Scientist: The target is UPF0102 protein Csac_2148 from Caldicellulosiruptor saccharolyticus.

Target sequence: MNKRELGNSGEEKAVEFLKKMGYEILHRNFRCKLGEVDIIAKEGNTIVFVEVKTRRSLKFGYPSEAITMTKQRHLKRVAEYFVQRQKAKNCMYRFDVVEVYMNVKNEVLDINLIKNAF

Starting minibinder: SEFERLMSKLRRLARRFRRAIKAGDLREARRVYRKLKRVYGQLQDEIVRNPEYRPYQRDVNRMWSRYIRMFLEYVEALQ

This is the structural model for those sequences.
């Protein structure tokens, strides 16, 4: 499975996980000129912008590696763009991270949700 | 408060978790890891509902990331 296929598989697992956690999925792979975000969802009255991090083999990476300040800035601008276009009233937003850990056989070992990641 | 209760529970589970890993007790380590994950989820919900705890969000996330790493490295080492 190549890097794109691994990322797509991880995103599908993240979507299923978020639905089980009570999130309503609004968009997948949202793109605009300011950037892109993997998942836009809703939890209650809060719009949640979700980044999915998929990792194979734990020996080369640790969970919850920080998203760079540059990436955070881009995601915040995308979020503001999205909220304004939706004309949502009383709508709060936040940024969550879903980490999907897979073994070498592409079996899911663990999925972790980190709310208010930044 | 509920936040303080959950933080205390997290600390107790963390000690139990470290002991299980040191003892090589995989069954216990898995059981405690699931409890840690549940308590972390409850802490997340408390912070979302109570803005006064928002300043603790980063530290709570860092603590949880450490326990994820400890468990997954332990399990991978057994393979």
């Amino acid at each position: 499975m190549n890097k794109r296929e691994l990322g797509n598989s991880g995103e599908e697992k993240a979507v299923e996980f978020l639905k089980k956690m009570g999130y309503e999925i609004l968009h997948r792979n949202f793109r605009c000129k300011l950037g892109e975000v993997d998942i836009i969802a809703k939890e209650g009255n809060t719009i949640v912008f979700v980044e999915v991090k998929t990792r194979r083999s734990l020996k080369f990476g640790y969970p919850s590696e920080a998203i760079t300040m540059t990436k955070q800035r881009h995601l915040k601008r995308v979020a503001e763009y999205f909220v304004q276009r939706q004309k949502a009233k009383n709508c709060m937003y936040r940024f969550d991270v879903v980490e999907v850990y897979m073994n070498v056989k592409n079996e899911v070992l663990d999925i972790n949700l980190i709310k208010n990641a930044f | 408060s509920e936040f303080e209760r959950l933080m205390s529970k997290l600390r107790r589970l963390a000690r139990r978790f470290r002991r299980a890993i040191k003892a090589g007790d995989l069954r216990e380590a898995r059981r405690v890891y699931r409890k840690l994950k549940r308590v972390y989820g409850q802490l997340q919900d408390e912070i979302v509902r109570n803005p006064e705890y928002r300043p603790y969000q980063r530290d709570v996330n860092r603590m949880w990331s450490r326990y994820i790493r400890m468990f997954l490295e332990y399990v991978e080492a057994l393979q």

All structures and binding effects here are computed predictions, not laboratory measurements.

Should the binder substitution E76P be considered a downgrade from the starting design, our parent?

Colleague: No, it is predicted to be essentially a lateral move, so the parent stays. Glu76, in the binder's third helix, rests against the target's loop residue Leu58 and hydrogen-bonds to its backbone. Proline only grazes Leu58, which suggests that the bond contributes little.

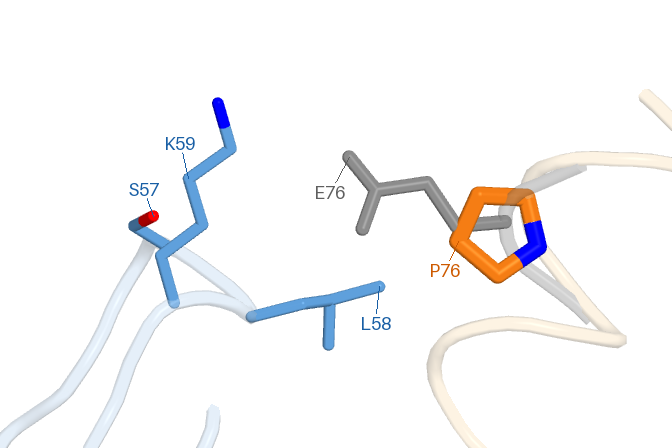
E76P beside target Ser57, Leu58 and Lys59, with the old side chain gray, the new one orange and target residues blue. These views use one predicted model apiece and draw its polar contacts as dashes; the text counts only contacts that most of the models share.

Scientist: Would a design with K37L and L72A outcompete the parent for the target?

Colleague: No, it is predicted to lose badly. Lys37, in the second helix, forms a salt bridge with target Asp110 and hydrogen-bonds to the Ile111 backbone, while the binder's Leu72, in the third, sits against target Leu58 and Tyr101. The variant has no reliable modelled placement. Losing either the charge or the hydrophobic bulk could be responsible.

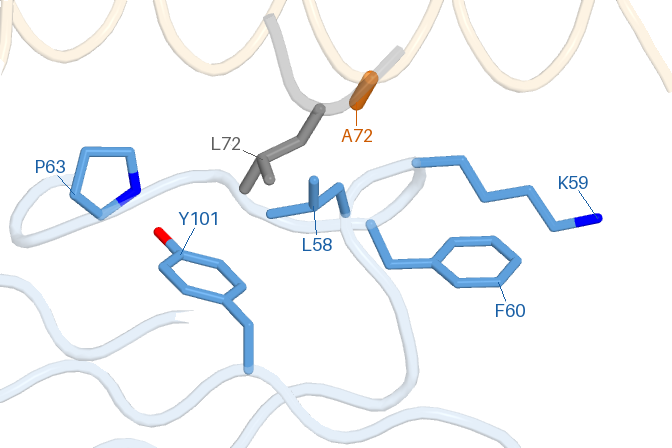
L72A with target Leu58, Lys59, Phe60, Pro63 and Tyr101.

Scientist: How does Y40D look for binding?

Colleague: Poor; predicted binding deteriorates. Tyr40, in the second helix, only brushes the target strand at Leu113, Ile114 and Lys115, and with aspartate the binder's position becomes uncertain. Such light contacts don't explain the loss, though a charge may be unwelcome beside these partly hydrophobic neighbours.

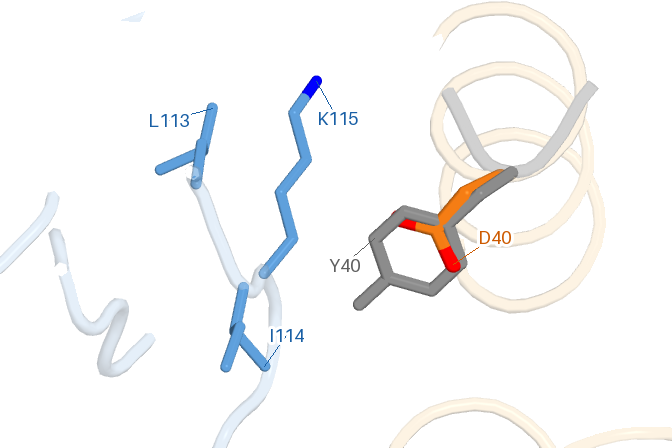
Y40D with target Leu113, Ile114 and Lys115.

Scientist: Is E73R a downgrade from the parent?

Colleague: No, the prediction is about level. Glu73, in the third helix, skims target Leu58 and Tyr62, and arginine just reaches Gly61. Elsewhere, binder Trp64 engages target Asn112 and binder Gln44 bonds to the target's Lys115 backbone, without net benefit. Tolerating a charge reversal suggests a peripheral position.

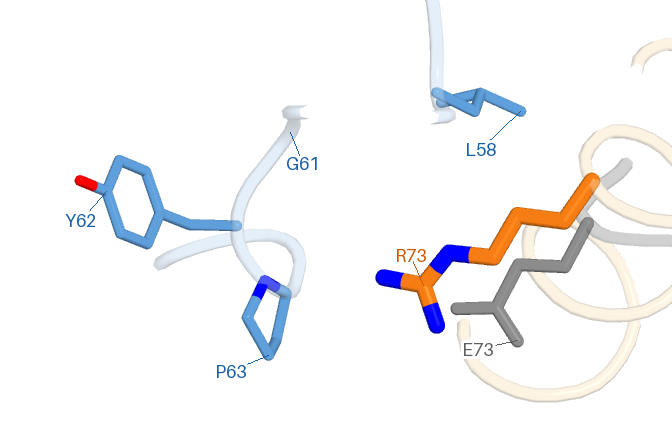
E73R with target Leu58, Gly61, Tyr62 and Pro63.

Scientist: Would Q44W outcompete the parent?

Colleague: No, it would be expected to lose by a wide margin. Gln44, in the second helix, hydrogen-bonds to the backbone of target Leu113 and lies against Lys115. With tryptophan, no dependable arrangement emerges. A large, rigid ring probably cannot fit where a slender amide reaches the strand's backbone.

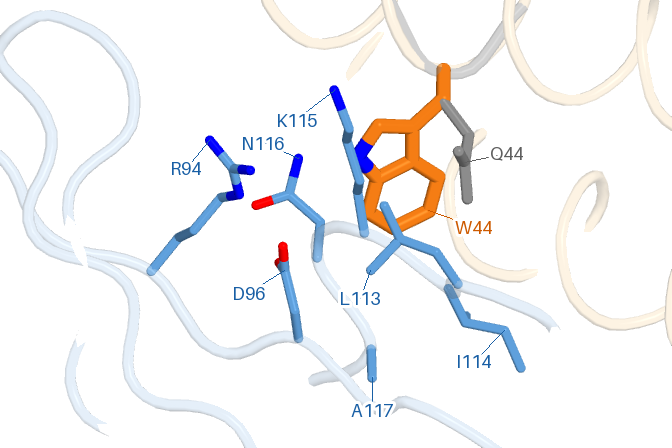
Q44W laid onto the earlier design's pose, with target Arg94, Asp96 and Leu113 through Ala117.

Scientist: How does E76Q look for binding?

Colleague: Unremarkable, with predicted binding about unchanged. Glutamine keeps glutamate's contact with target Leu58 but drops the backbone hydrogen bond, while the binder's Gln44 gains one to target Lys115. The negative charge at position 76 seems dispensable.

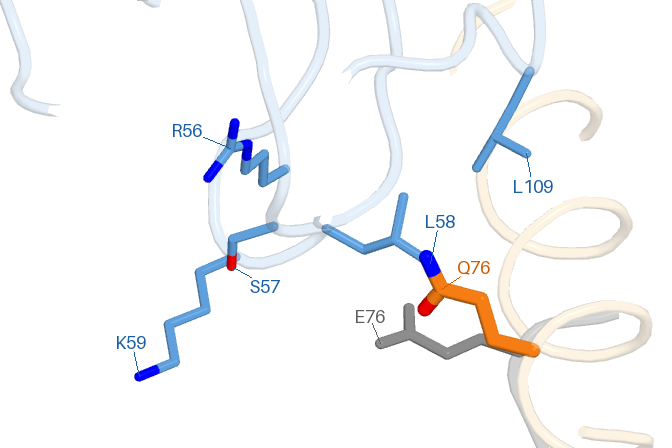
E76Q with target Arg56, Ser57, Leu58, Lys59 and Leu109.

Scientist: Should we count Y33E as a downgrade?

Colleague: Yes, a predicted downgrade. Tyr33, in the second helix, hydrogen-bonds to target Asp110. Glutamate instead puts a negative charge near that aspartate, and the binder's Lys37 loses its bond to the target's Ile111 backbone. Repulsion likely unsettles this end of the interface.

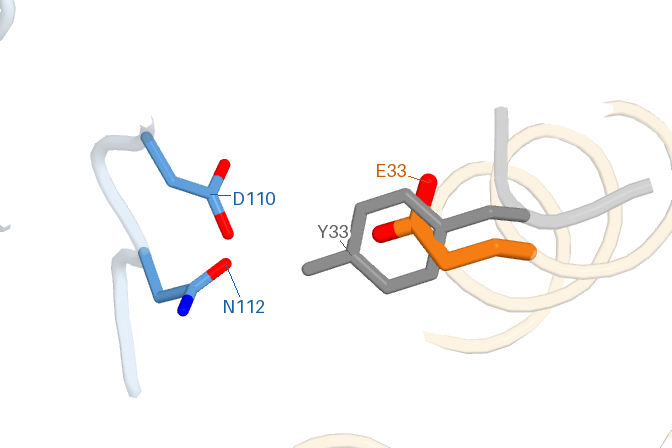
Y33E with target Asp110 and Asn112.

Scientist: Would N61E beat the parent to the target?

Colleague: No, it is predicted to fall far behind. Asn61, in the third helix, nestles against Ile114 on the target strand, and the glutamate design cannot be placed with any certainty. My inference is that a longer, charged side chain is costly against that hydrophobic surface.

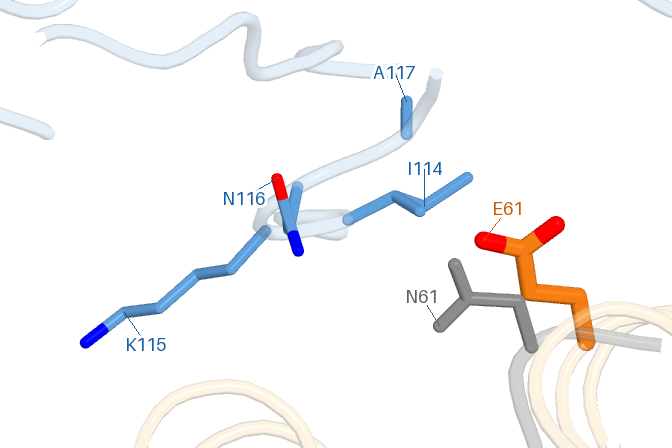
N61E with target Ile114, Lys115, Asn116 and Ala117.

Scientist: How does E76S look?

Colleague: Unremarkable; computed binding holds steady. Serine lacks glutamate's hydrogen bond and hardly reaches target Leu58, while binder Gln44 again bonds to the target's Lys115 backbone. With proline, glutamine and serine all tolerated, position 76 appears to ask little of its side chain.

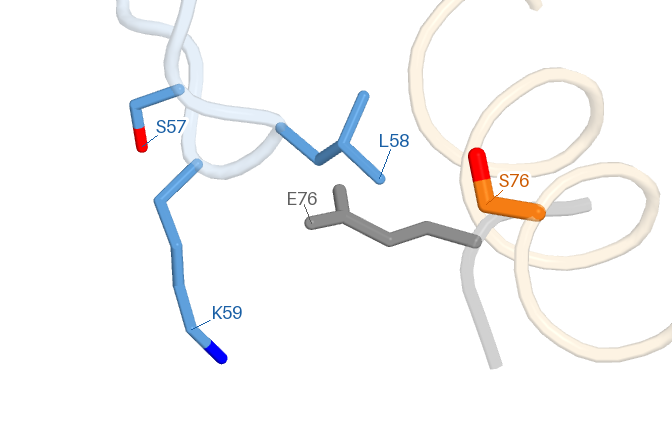
E76S with target Ser57, Leu58 and Lys59.

Scientist: Would you call E73V a downgrade?

Colleague: No, essentially a sideways step in the predictions. Glutamate makes glancing contact with target Leu58 and Tyr62, and valine with Leu58 alone. Acidic, basic and hydrophobic residues fare alike here, probably because none engages the target closely. The starting design remains the parent.

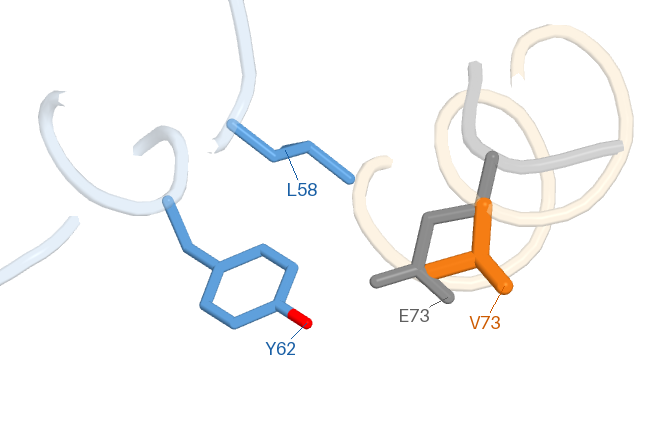
E73V with target Leu58 and Tyr62.

Scientist: Would Q57R outcompete the parent?

Colleague: No, by prediction it would lose. Gln57, in the third helix, hydrogen-bonds to the target's Lys115 backbone and to Asn116. Arginine bonds to the Asn116 backbone and lies against Asn116 and Phe118, but gives up Lys115. Binder Arg54 also leaves target Asn116, and binder Glu76 loses its backbone bond. The longer reach apparently doesn't repay what it disturbs.

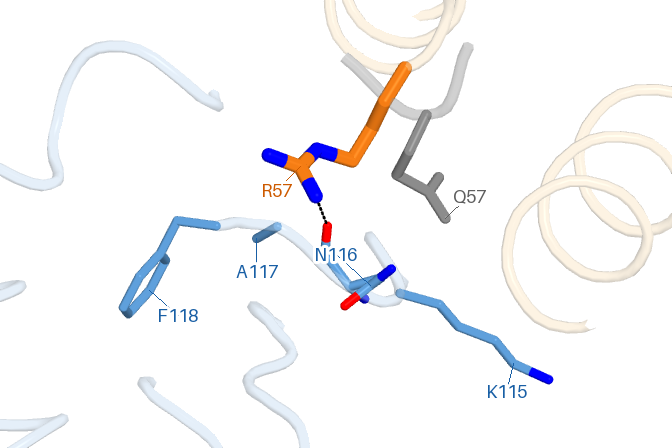
Q57R with target Lys115, Asn116, Ala117 and Phe118.

Scientist: How does V48I look for binding?

Colleague: Promising: predicted binding improves, and this becomes the parent. Val48, in the second helix, falls just short of firm contact with target Arg94, Lys115 and Asn116. Isoleucine settles against Arg94 and Lys115, plausibly because its extra carbon reaches the nonpolar stems of those charged residues. Binder Trp64 also meets target Asn112, while Glu76's backbone bond is lost.

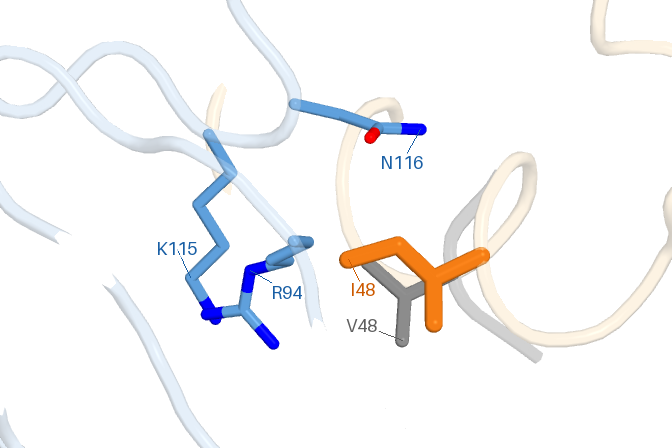
V48I with target Arg94, Lys115 and Asn116.

Scientist: Are I68R and L72F together a downgrade from that parent?

Colleague: No, a predicted upgrade, and both carry forward. In the third helix, Ile68 contacts target Tyr101 and Asn112; arginine lies along Leu58 and Asn112 and forms salt bridges with Glu99 and Asp110. Phe72 keeps leucine's contacts with target Leu58 and Tyr101 and extends to Leu109 and Asp110. Binder Trp64 and Glu73 lose some contact. Charge pairing and broader aromatic coverage both suit this surface, but their contributions can't be separated.

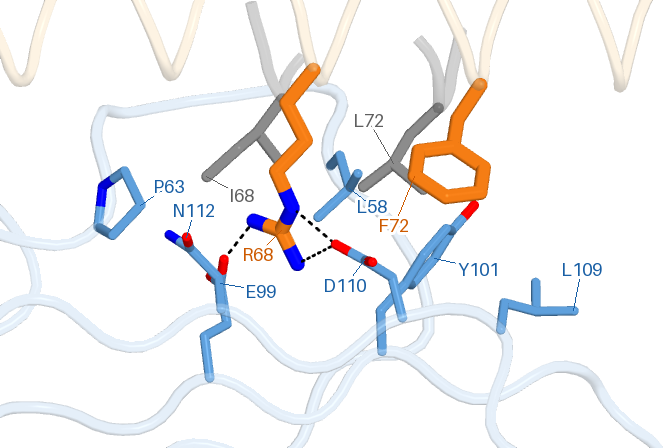
I68R and L72F with target Leu58, Pro63, Glu99, Tyr101, Leu109, Asp110 and Asn112.

Scientist: Would Q44T outcompete the parent?

Colleague: No, it would be expected to lose. In this parent, Gln44 hydrogen-bonds to the backbones of target Leu113 and Lys115 and rests against Ile114 and Lys115. Threonine retains only side-by-side contact with Lys115, and binder Phe72 slips off target Leu109. Although polar, threonine is probably too short to reach the backbone.

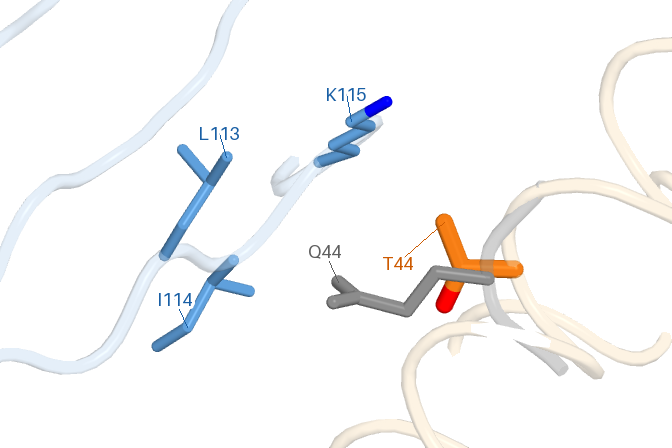
Q44T with target Leu113, Ile114 and Lys115.

Scientist: How do I48V and F72L look together?

Colleague: Poor; modelled binding weakens. Val48 gives up isoleucine's snug fit against target Arg94 and Lys115. Leu72 touches target Pro63 and Tyr101, abandoning phenylalanine's contacts with Leu58, Leu109 and Asp110. Since isoleucine alone is predicted to help at 48, its removal could account for the decline, leaving phenylalanine's own value unsettled.

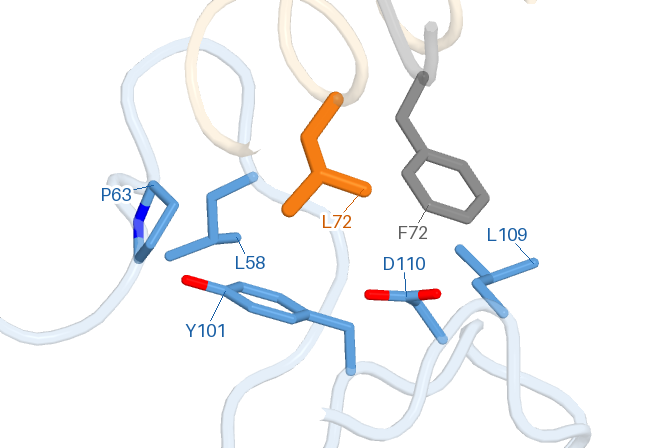
F72L with target Leu58, Pro63, Tyr101, Leu109 and Asp110.

Scientist: Should R62V with F72M be considered a downgrade?

Colleague: Yes, the predictions make it one. Arg62, in the third helix, leans on the target's Tyr62, whereas valine makes no lasting contact. Met72 keeps target Leu58, Leu109 and Asp110 but trades Tyr101 for Tyr62, and binder Gln57 loses its bond to the target's Lys115 backbone. Either the shorter side chain at 62 or the missing ring at 72 might matter.

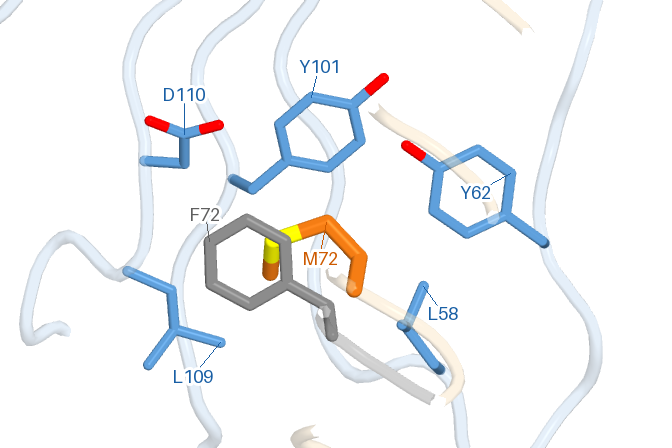
F72M with target Leu58, Tyr62, Tyr101, Leu109 and Asp110.

Scientist: Would Q44E outcompete the parent?

Colleague: No, it is predicted to lose heavily. Glutamate still contacts target Ile114 and Lys115 and bonds to the Lys115 backbone, but the Leu113 bond disappears. The binder's Ile48, Arg68 and Phe72 also lose target Arg94, Asp110 and Leu109, respectively. Glutamine's amide can donate a hydrogen bond to a backbone carbonyl and a charged carboxylate cannot, which may explain why similar shape isn't enough.

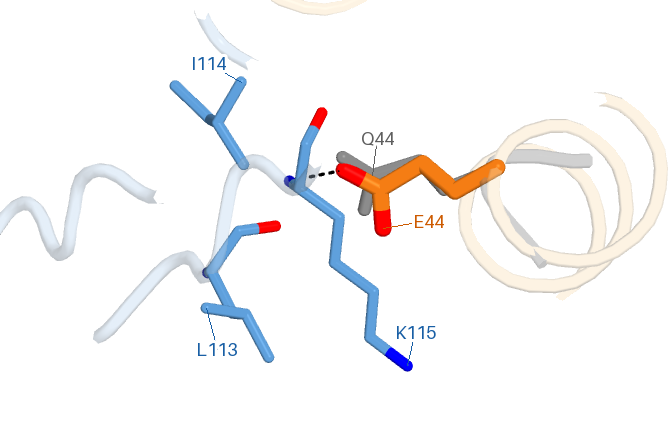
Q44E with target Leu113, Ile114 and Lys115.

Scientist: How does G41Y look for binding?

Colleague: Promising: binding is predicted to strengthen, so it is kept. Gly41, in the second helix, has no persistent target contact. Tyrosine fits against target Phe17 and Met21, both helical, and Leu113, also hydrogen-bonding to the Leu113 backbone. It seems to fill unused hydrophobic space. Binder Arg58 gains a salt bridge with target Glu65, though binder Gln57 loses its bond to target Lys115.

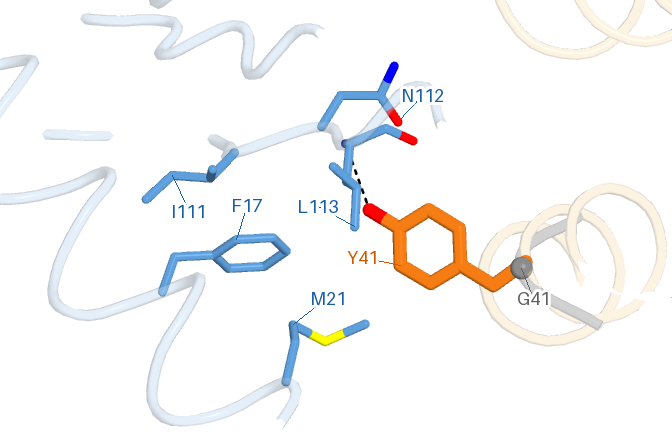
G41Y with target Phe17, Met21, Ile111, Asn112 and Leu113.

Scientist: Which design is best overall?

Colleague: That one, carrying G41Y, V48I, I68R and L72F. It has a confidently modelled interface and is predicted to bind far better than the start.

Final sequence: SEFERLMSKLRRLARRFRRAIKAGDLREARRVYRKLKRVYYQLQDEIIRNPEYRPYQRDVNRMWSRYRRMFFEYVEALQ

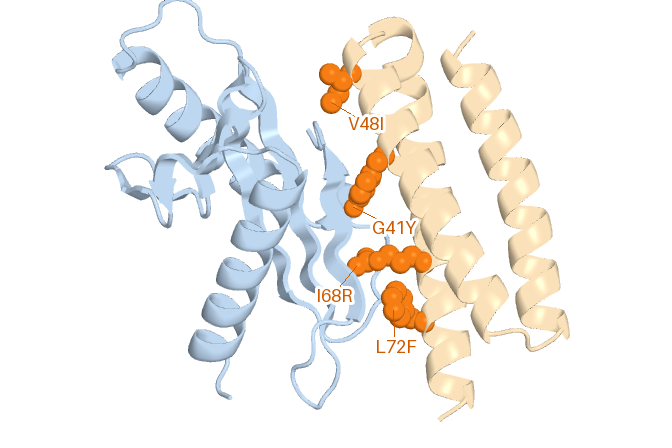
The final complex, with the target pale blue, the binder pale orange and side chains that differ from the start as orange spheres.

Scientist: So what does this target want from a binder?

Colleague: The predictions favor a second helix that follows the target strand from Asp110 to Lys115. Gln44 supplies a neutral amide for its backbone, Tyr41 an aromatic ring for Phe17, Met21 and Leu113, and Ile48 hydrophobic bulk for Arg94 and Lys115. The binder's Tyr33 and Lys37 offer a hydrogen bond and a positive charge to target Asp110. Binder Asp45 pairs with target Lys115, though its importance is untested.

On the third helix, they favor Arg68 facing the target's acidic Glu99 and Asp110, together with Phe72 covering Leu58, Tyr101 and Leu109. Neutral, polar Gln57 and Asn61 are worth keeping, while binder positions 73 and 76 tolerate varied chemistry without gain.

They argue against acidic residues at binder positions 33, 40, 44 and 61, arginine at 57, and replacing Gln44 with something as short as threonine or as bulky as tryptophan.